Designing a minibinder for a Streptomyces MarR family regulator

The target, a MarR family transcriptional regulator from Streptomyces (possibly one domain of it): MAPSDDFTVNPALLAHQVDRLGQLLSSATAAAAARVGLTRAEADILRALLRAQDQRLRPTSLAATCGLSSGGTSNIIQRLARSGFVNREANTRDGRSNWVHLTPEGAELTRLVAETVTECHARLLARLPCGTAAHLLQALNTTLAHIDEAGEPTTAGRGN

The starting binder, 90 residues long: SLEEAKEEFKKNEELQKFFKKLKKRFSKNQLKKIAKRQADYIKDFASSEEEKEAAKEAEEEFNEIIDDGDGDEIIEFLYFLLKLLEKLAA

Structure prediction before any mutation:
């Protein structure tokens, strides 16, 4: 019993449940974006910009962060720029790099979408038994700290 | 129809709350840009001839409100576009 606690977790079931939860949470983002005429991908680009330093990123960084093709990313940036939610601005010193940055209108729209998503997630989490959401978050944080390839493995805790 | 969408909008408290926030955060000109964005998205999504006709009707209705619509009219039009998009996605 005790020696096999960690080894009795079914990895396929764990992966399935995490994926299912992710799908439920992500549908709130798509629904909130749709209310203002944004696709999920467009909302993701705007959210990435809102979180970035100085609310700007290069198109290649946006494509990588949002998991999009370069052509798809360029098309989305163009549509958002026509709507006044982002600007494309050449880096005058670099000359070859274009920054995409959030306009004030884009930032405000993105904040409203994010508030709506947060409200939807809060309603879902309110259905959980007391403490369940906090325990899940703690477990997820621990899991991601140890297996997240985007960051280096922790050097302070090889004991994990 | 727009009139049917207006009646449905009056009954949907969650969407009224959302669009009230939208109305408070954006000027009338900004709301028109959001409406145009949504109408353009419907055009991009439409593939059948029936869907393309619906997108054309949405564009024509947008053009009718762009100069003279007040904030409430624009918000009701946004709700109409949302319902049309949901139908097209079904």
């Amino acid at each position: 019993m005790a020696p096999s606690d960690d080894f009795t977790v079914n990895p396929a079931l764990l992966a399935h449940q995490v994926d299912r939860l992710g799908q439920l949470l992500s549908s709130a983002t798509a629904a909130a974006a749709a209310r203002v005429g944004l696709t999920r991908a467009e909302a993701d680009i705007l959210r990435a910009l809102l979180r970035a330093q100085d609310q700007r990123l290069r198109p290649t960084s946006l494509a990588a962060t949002c998991g999009l093709s370069s052509g798809g990313t360029s098309n989305i940036i163009q549509r958002l720029a026509r709507s006044g939610f982002v600007n494309r601005e050449a880096n005058t010193r670099d000359g070859r790099s274009n920054w995409v940055h959030l306009t004030p209108e884009g930032a405000e729209l993105t904040r409203l979408v994010a508030e709506t998503v947060t409200e939807c997630h809060a309603r879902l989490l309110a259905r959980l038994p007391c403490g369940t959401a906090a325990h899940l978050l703690q477990a997820l944080n621990t899991t991601l700290a140890h297996i997240d390839e985007a960051g280096e493995p922790t050097t302070a805790g090889r004991g994990n | 129809s727009l009139e049917e969408a207006k009646e449905e909008f009056k009954k949907n408290e969650e969407l009224q709350k959302f669009f009230k926030k939208l109305k408070k955060r954006f000027s009338k000109n900004q709301l028109k840009k959001i409406a145009k964005r949504q109408a353009d998205y419907i055009k991009d999504f439409a593939s059948s001839e029936e869907e393309k006709e619906a997108a054309k009707e949405a564009e024509e209705e947008f053009n009718e409100i762009i100069d003279d619509g007040d904030g409430d009219e624009i918000i009701e039009f946004l709700y109409f576009l949302l319902k049309l998009l949901e139908k097209l996605a079904a």

The site includes the target's helical A34, R35 and V36, the loop from G37 to T39, and nearby E42, R79 and S83. It extends to a helical face where L109 and L112 lie among the acidic E105, E108, E115 and E119. The binder meets it with helices 2, 3 and 5 and a loop residue, F26. All structures here are modelled, so read every effect on binding as a prediction rather than a measurement. Each candidate is made from the best design so far and compared with it.

1. Q: What is the net effect on binding when the starting design takes F18Y, F19R, R25I and L82F? A: A large predicted loss. In the starting binder, F18 lies against target R35, V36, L112 and T116, while F19 only grazes R35. Binder R25 forms salt bridges with target E108 and E115, and L82 rests on target A34 and R35. The candidate has no reliable modelled position, so its contacts are unknown. Adding a hydroxyl to a largely nonpolar patch and removing R25's charge are both plausible costs, but neither is isolated. The starting design stays.

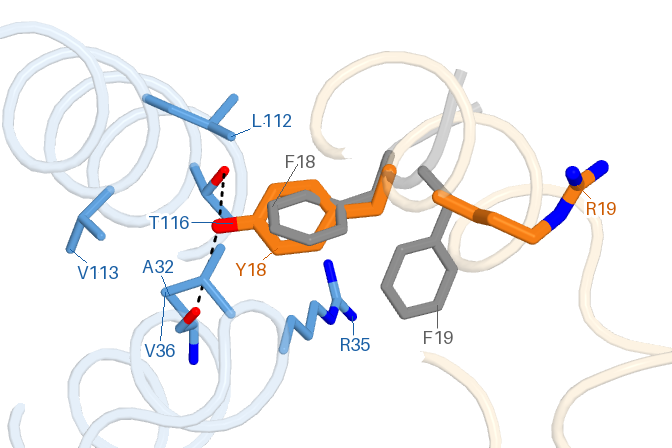
F18Y and F19R near target R35, V36, L112 and T116, with old side chains gray, new ones orange and target residues blue. In every panel, a dashed line is a polar contact in that particular model; the text goes by what most predictions agree on, which may be fewer bonds.

2. Q: Good or bad for binding: I34D with L82N? A: Bad, by a wide predicted margin. Binder I34, in helix 3, touches target V36, and L82, in helix 5, touches target A34 and R35. No trustworthy pose emerges for the candidate. Aspartate is costly to shield from water and a poor partner for valine, which may matter, though L82N could also contribute. Neither substitution is kept.

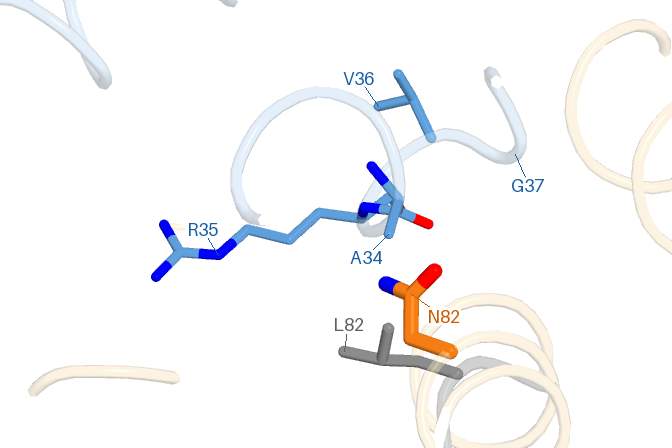
L82N, laid onto the earlier design's pose, near target A34 and R35.

3. Q: Do L15Y, K21M, L22Y and Q38H leave binding intact? A: No, they are predicted to impair it severely. In the binder's helix 2, L15 leans on target R35, K21 pairs with target E119, and L22 sits against target V36 and L112. Binder Q38 hydrogen-bonds to the backbone of target A34. Methionine cannot make K21's salt bridge, and the new rings may crowd the interface, but without a dependable pose these remain inferences. The set is dropped.

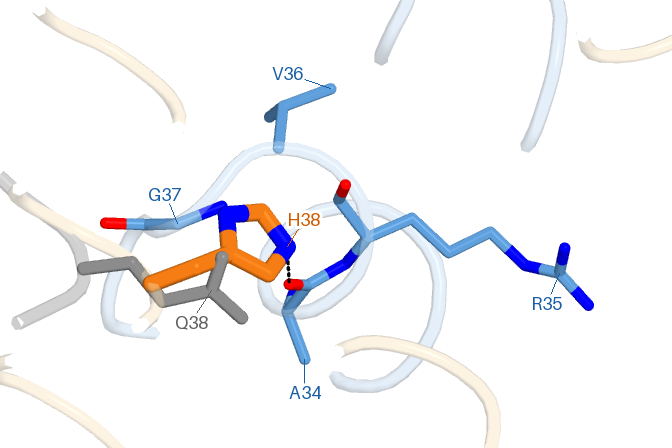
Q38H beside target A34, R35, V36 and G37.

4. Q: Would F18I and K33Q hurt how this binder sticks to the target? A: Yes, they are predicted to hurt badly. Binder K33 has no lasting target contact, whereas F18 spans target V36 and L112 and their neighbours. The candidate cannot be placed with confidence. Isoleucine is nonpolar but shorter and branched, so it may fail to fill the ring's space. That makes F18I the likelier cause, without proving it. The starting design remains.

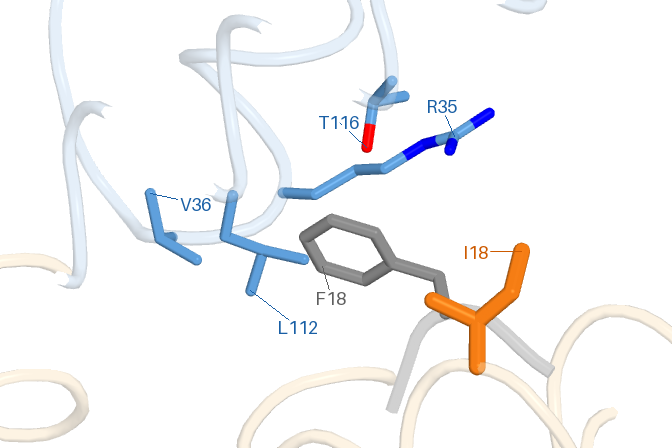
F18I, overlaid on the earlier design's pose, among target R35, V36, L112 and T116.

5. Q: Is the candidate with F26R and L82E likely to gain or lose affinity? A: It is predicted to lose affinity. Binder F26 lies against target E108 and L109, and L82 against target A34 and R35. Arginine near E108 and glutamate near R35 look complementary, yet no credible pose results. Losing the ring's cover over L109 may outweigh any charge pairing, although the substitutions cannot be separated. Both are discarded.

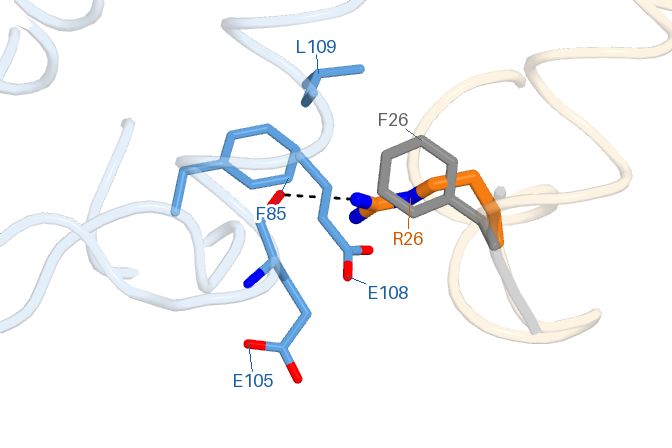
F26R near target F85, E105, E108 and L109.

6. Q: What is the net effect of F19K and R37M? A: A large computed loss of binding. Binder F19 only brushes target R35. Binder R37, in helix 3, has mixed surroundings: it touches target S83 and forms a salt bridge with E42, but also lies near the like charge of R79. Methionine removes both the attraction and the repulsion. With the candidate's pose uncertain, contacts cannot say which substitution is responsible, and the starting design stays.

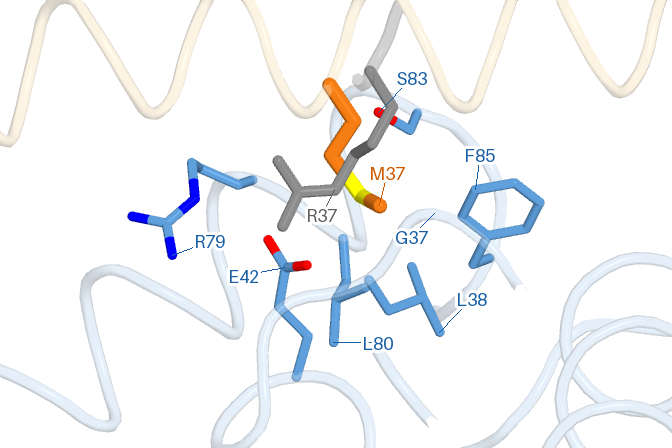
R37M near target L38, E42, R79, S83 and F85.

7. Q: Good or bad for binding: E14D with R37M? A: Good, according to the prediction. Binder D14, though shorter than glutamate, retains the salt bridges to target R35 and R123. Binder M37 gives up the bridge to target E42, escapes the repulsion from R79, and settles against target L38, S83 and F85. That nonpolar contact may account for the gain, though E14D could share in it. The result also casts suspicion on F19K in the previous candidate. Both substitutions enter the best design so far.

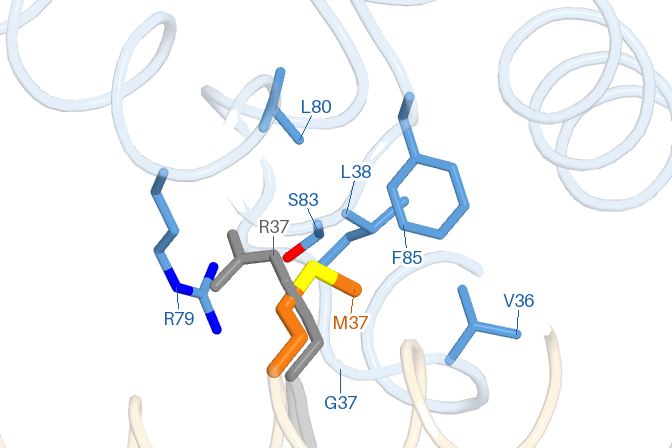
R37M beside target L38, R79, S83 and F85.

8. Q: Do L22F and K33H leave binding intact? A: No, predicted binding falls sharply. Binder L22 fits against target V36 and L112, while K33 makes only glancing contact with target S83 and E105. The model finds no convincing placement. Both tyrosine and phenylalanine at position 22 have now appeared in large losses, suggesting limited room for a ring, though neither was tested alone. The pair is set aside.

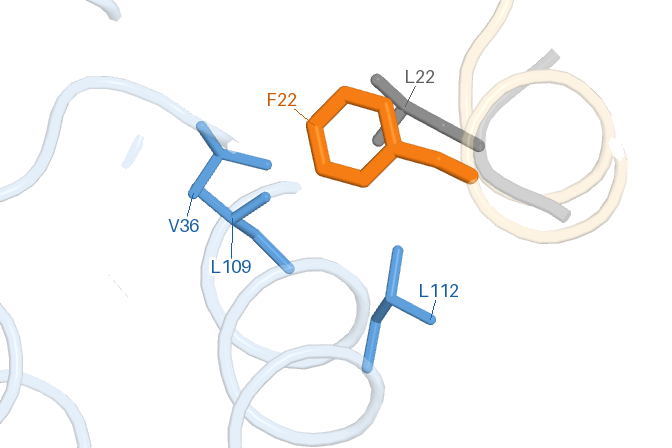
L22F, superimposed on the earlier design's pose, near target V36, L109 and L112.

9. Q: Would M37K and A89L hurt how this binder sticks? A: No, they are predicted to help. Binder K37 trades methionine's contacts with target L38, S83 and F85 for a salt bridge to E42 and a hydrogen bond to the backbone of G37. Nearby, binder Q38 gains hydrogen bonds to the backbone of target A34 and R35 while leaving V36, and binder Y41 reaches target G37. Lysine's flexible chain and charged tip seem well suited to this loop edge. Binder position 89 makes no consistent target contact before or after, but an indirect contribution is possible. Both are carried forward.

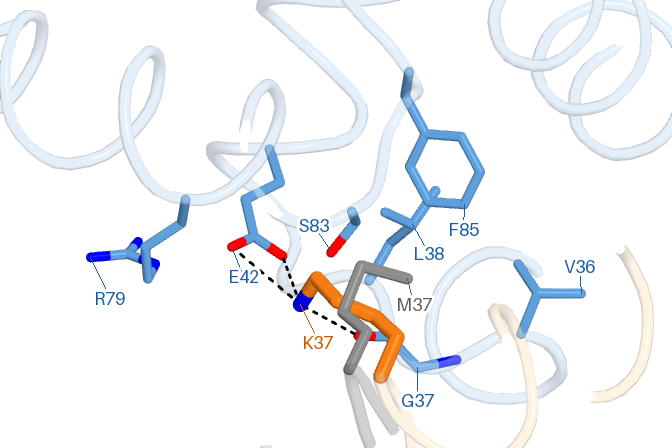
M37K near target G37, L38, E42 and R79.

10. Q: Is the candidate with F19K and L85I likely to gain or lose affinity? A: A large loss is expected. Binder L85 touches target A34, and F19 hardly meets R35. No reliable pose is available. L85I is a conservative change, whereas every candidate giving position 19 a positive charge has fared much worse. F19 may therefore support the binder's own fold, something its target contacts would not reveal. Neither substitution is adopted here.

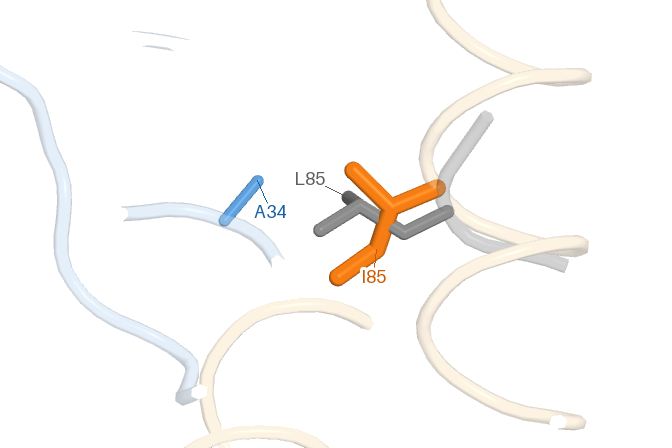
L85I, placed on the earlier design's pose, beside target A34.

11. Q: What is the net effect of Q30K and E86Q? A: A steep predicted drop in binding. Binder Q30, in helix 3, lies against target E105 and hydrogen-bonds to it, while E86 has no persistent target contact. Lysine might be expected to suit a glutamate partner, but the candidate yields no dependable pose, and the contacts leave the loss unexplained. The best design so far is unchanged.

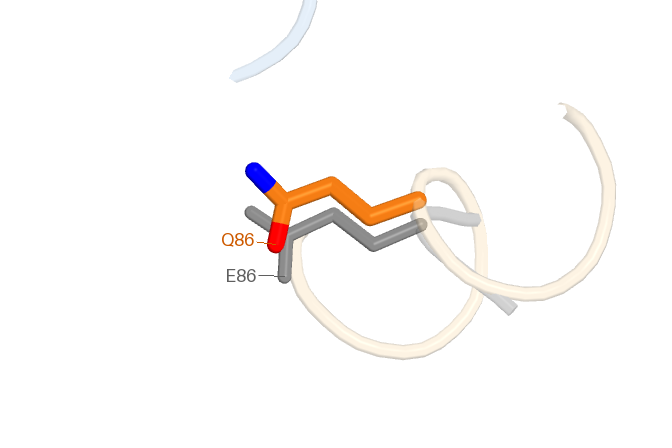
E86Q, laid onto the earlier design's pose, with no target residue close enough to be drawn.

12. Q: Good or bad for binding: L15Q, L82D, L85I and E86Q? A: Good, with a predicted gain. Where leucines merely leaned on target R35, binder Q15 now hydrogen-bonds to it and D82 adds a salt bridge. Binder I85 keeps the contact with target A34, and Q86 skims target A31 and R35. Elsewhere, binder Q38, Y41 and F45 gain contacts with target V36, A34 and T39, respectively, while D14 loses its bridge to R35 and F18 and L22 leave V36. Polar partners for R35 plausibly drive the gain, though no substitution is isolated. L85I and E86Q are tolerated here, pointing toward F19K and Q30K in the preceding losses. All four are kept.

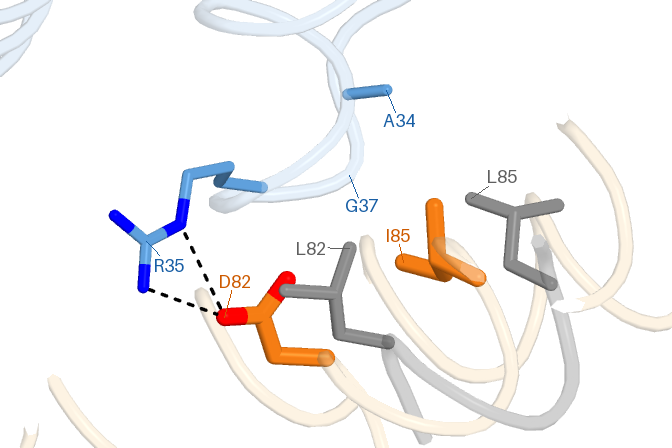
L82D and L85I beside target A34, R35 and G37.

13. Q: Do Q30K and K87R leave binding intact? A: No, modelled binding is much weaker. Binder K30 keeps glutamine's contact with target E105 and even adds a salt bridge. Binder position 87 stays clear of the target, and Y41 loses contact with target T39. These changes do not readily explain so large a loss, but they show that a new salt bridge need not improve a design. Both substitutions are dropped.

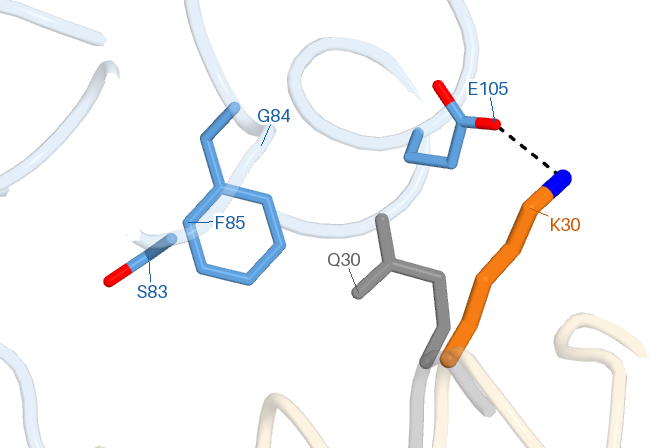
Q30K near target S83, G84, F85 and E105.

14. Q: Would R25M, Q30M, D82K and I85M hurt how this binder sticks? A: Yes, heavily, by prediction. Binder M25 still touches target L112 but loses arginine's salt bridges to E108 and E115. Binder K82 replaces attraction to target R35 with a nearby like charge, and M85 no longer holds against target A34. New contacts from binder M30 to target F85 and from Q38 to target G37 apparently cannot compensate. Poorer charge matching on both sides of the site is a reasonable explanation. None is retained.

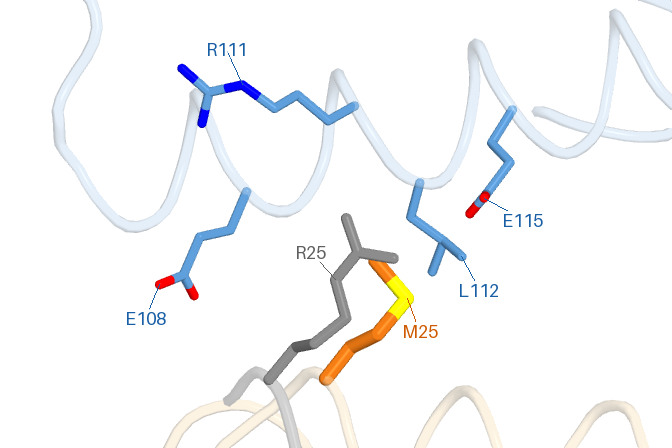
R25M beside target E108, R111, L112 and E115.

15. Q: Is the candidate with Q30K and F80M likely to gain or lose affinity? A: It is predicted to lose a great deal. Binder K30 touches target E105, this time without a salt bridge, and position 80 has no regular target contact in either form. Binder Q15 loses its hydrogen bond to target R35. Meanwhile, binder F18 and F26 gain contacts with target V36 and E105, and D44 pairs with target R79. These mixed shifts give no clear cause, but Q30K has now accompanied large losses with three different partners. The best design so far stands.

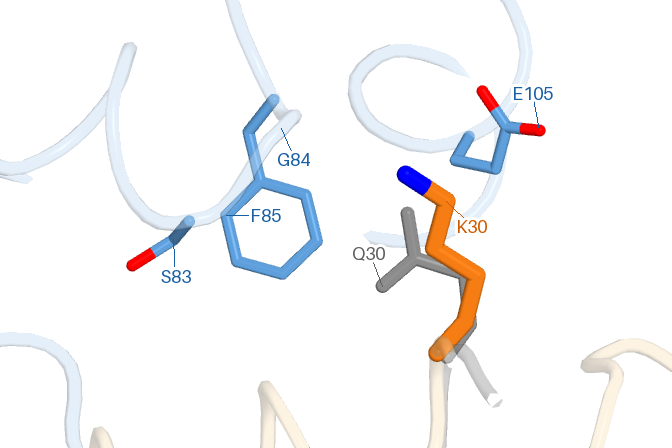
Q30K with target S83, G84, F85 and E105.

16. Q: What is the net effect of K23R, F45N, G71V and L88I? A: Essentially no change in predicted binding. Binder positions 23, 71 and 88 have no sustained target contact before or after. F45N removes the ring's contact with target T39, and binder Y41 loses T39 too. That edge of the interface therefore seems dispensable, unless the other substitutions offset the loss. The set is not carried forward.

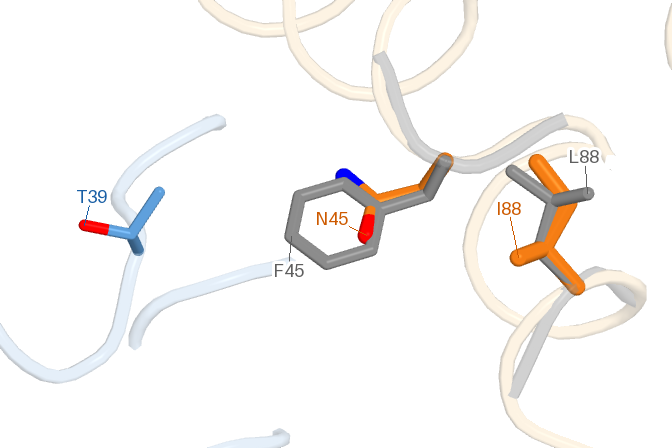
F45N and L88I, shown with target T39.

The best design overall is candidate 12, which differs from the start by E14D, L15Q, R37K, L82D, L85I, E86Q and A89L. It is predicted to bind far better than the start, with a confidently modelled interface.

Its sequence: SLEEAKEEFKKNEDQQKFFKKLKKRFSKNQLKKIAKKQADYIKDFASSEEEKEAAKEAEEEFNEIIDDGDGDEIIEFLYFLDKLIQKLLA

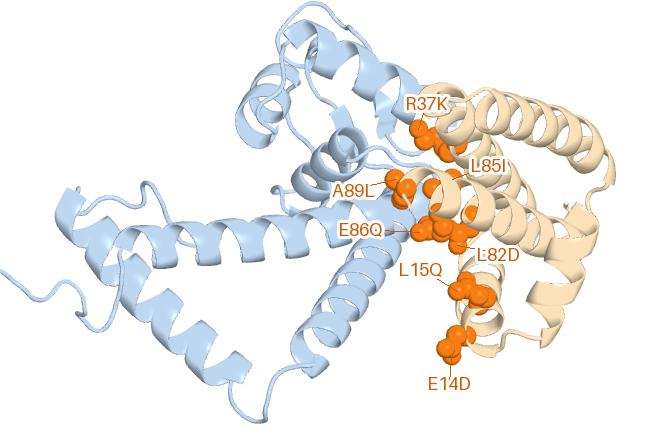
The whole final complex, with the target pale blue, the binder pale orange and the side chains that differ from the start as orange spheres.

What does this target want from a binder? The predictions favor a nonpolar centre bordered by well-placed polar groups, although substitutions always came in groups, so each preference is an inference. At the centre, they favor binder F18 and L22 against target L112, F26 against L109, and I34 against V36 and L109. Around target R35, they favor a hydrogen-bonding glutamine at binder position 15 and aspartate at 82, with I85 resting on target A34. The target's acidic residues suit positive side chains at binder positions 21, 25 and 37, facing E119, E108 with E115, and E42, respectively. Methionine is also workable at 37. Binder Q38 supplies a hydrogen bond to the target backbone, and Y41 covers the neighbouring loop, while F45 seems optional.

The predictions argue against replacing binder F18, putting a ring at 22, placing charge at 19, 26 or 34, removing R25's charge, or facing target R35 with lysine at 82. At binder position 30 they favor keeping glutamine, however attractive lysine looks beside target E105.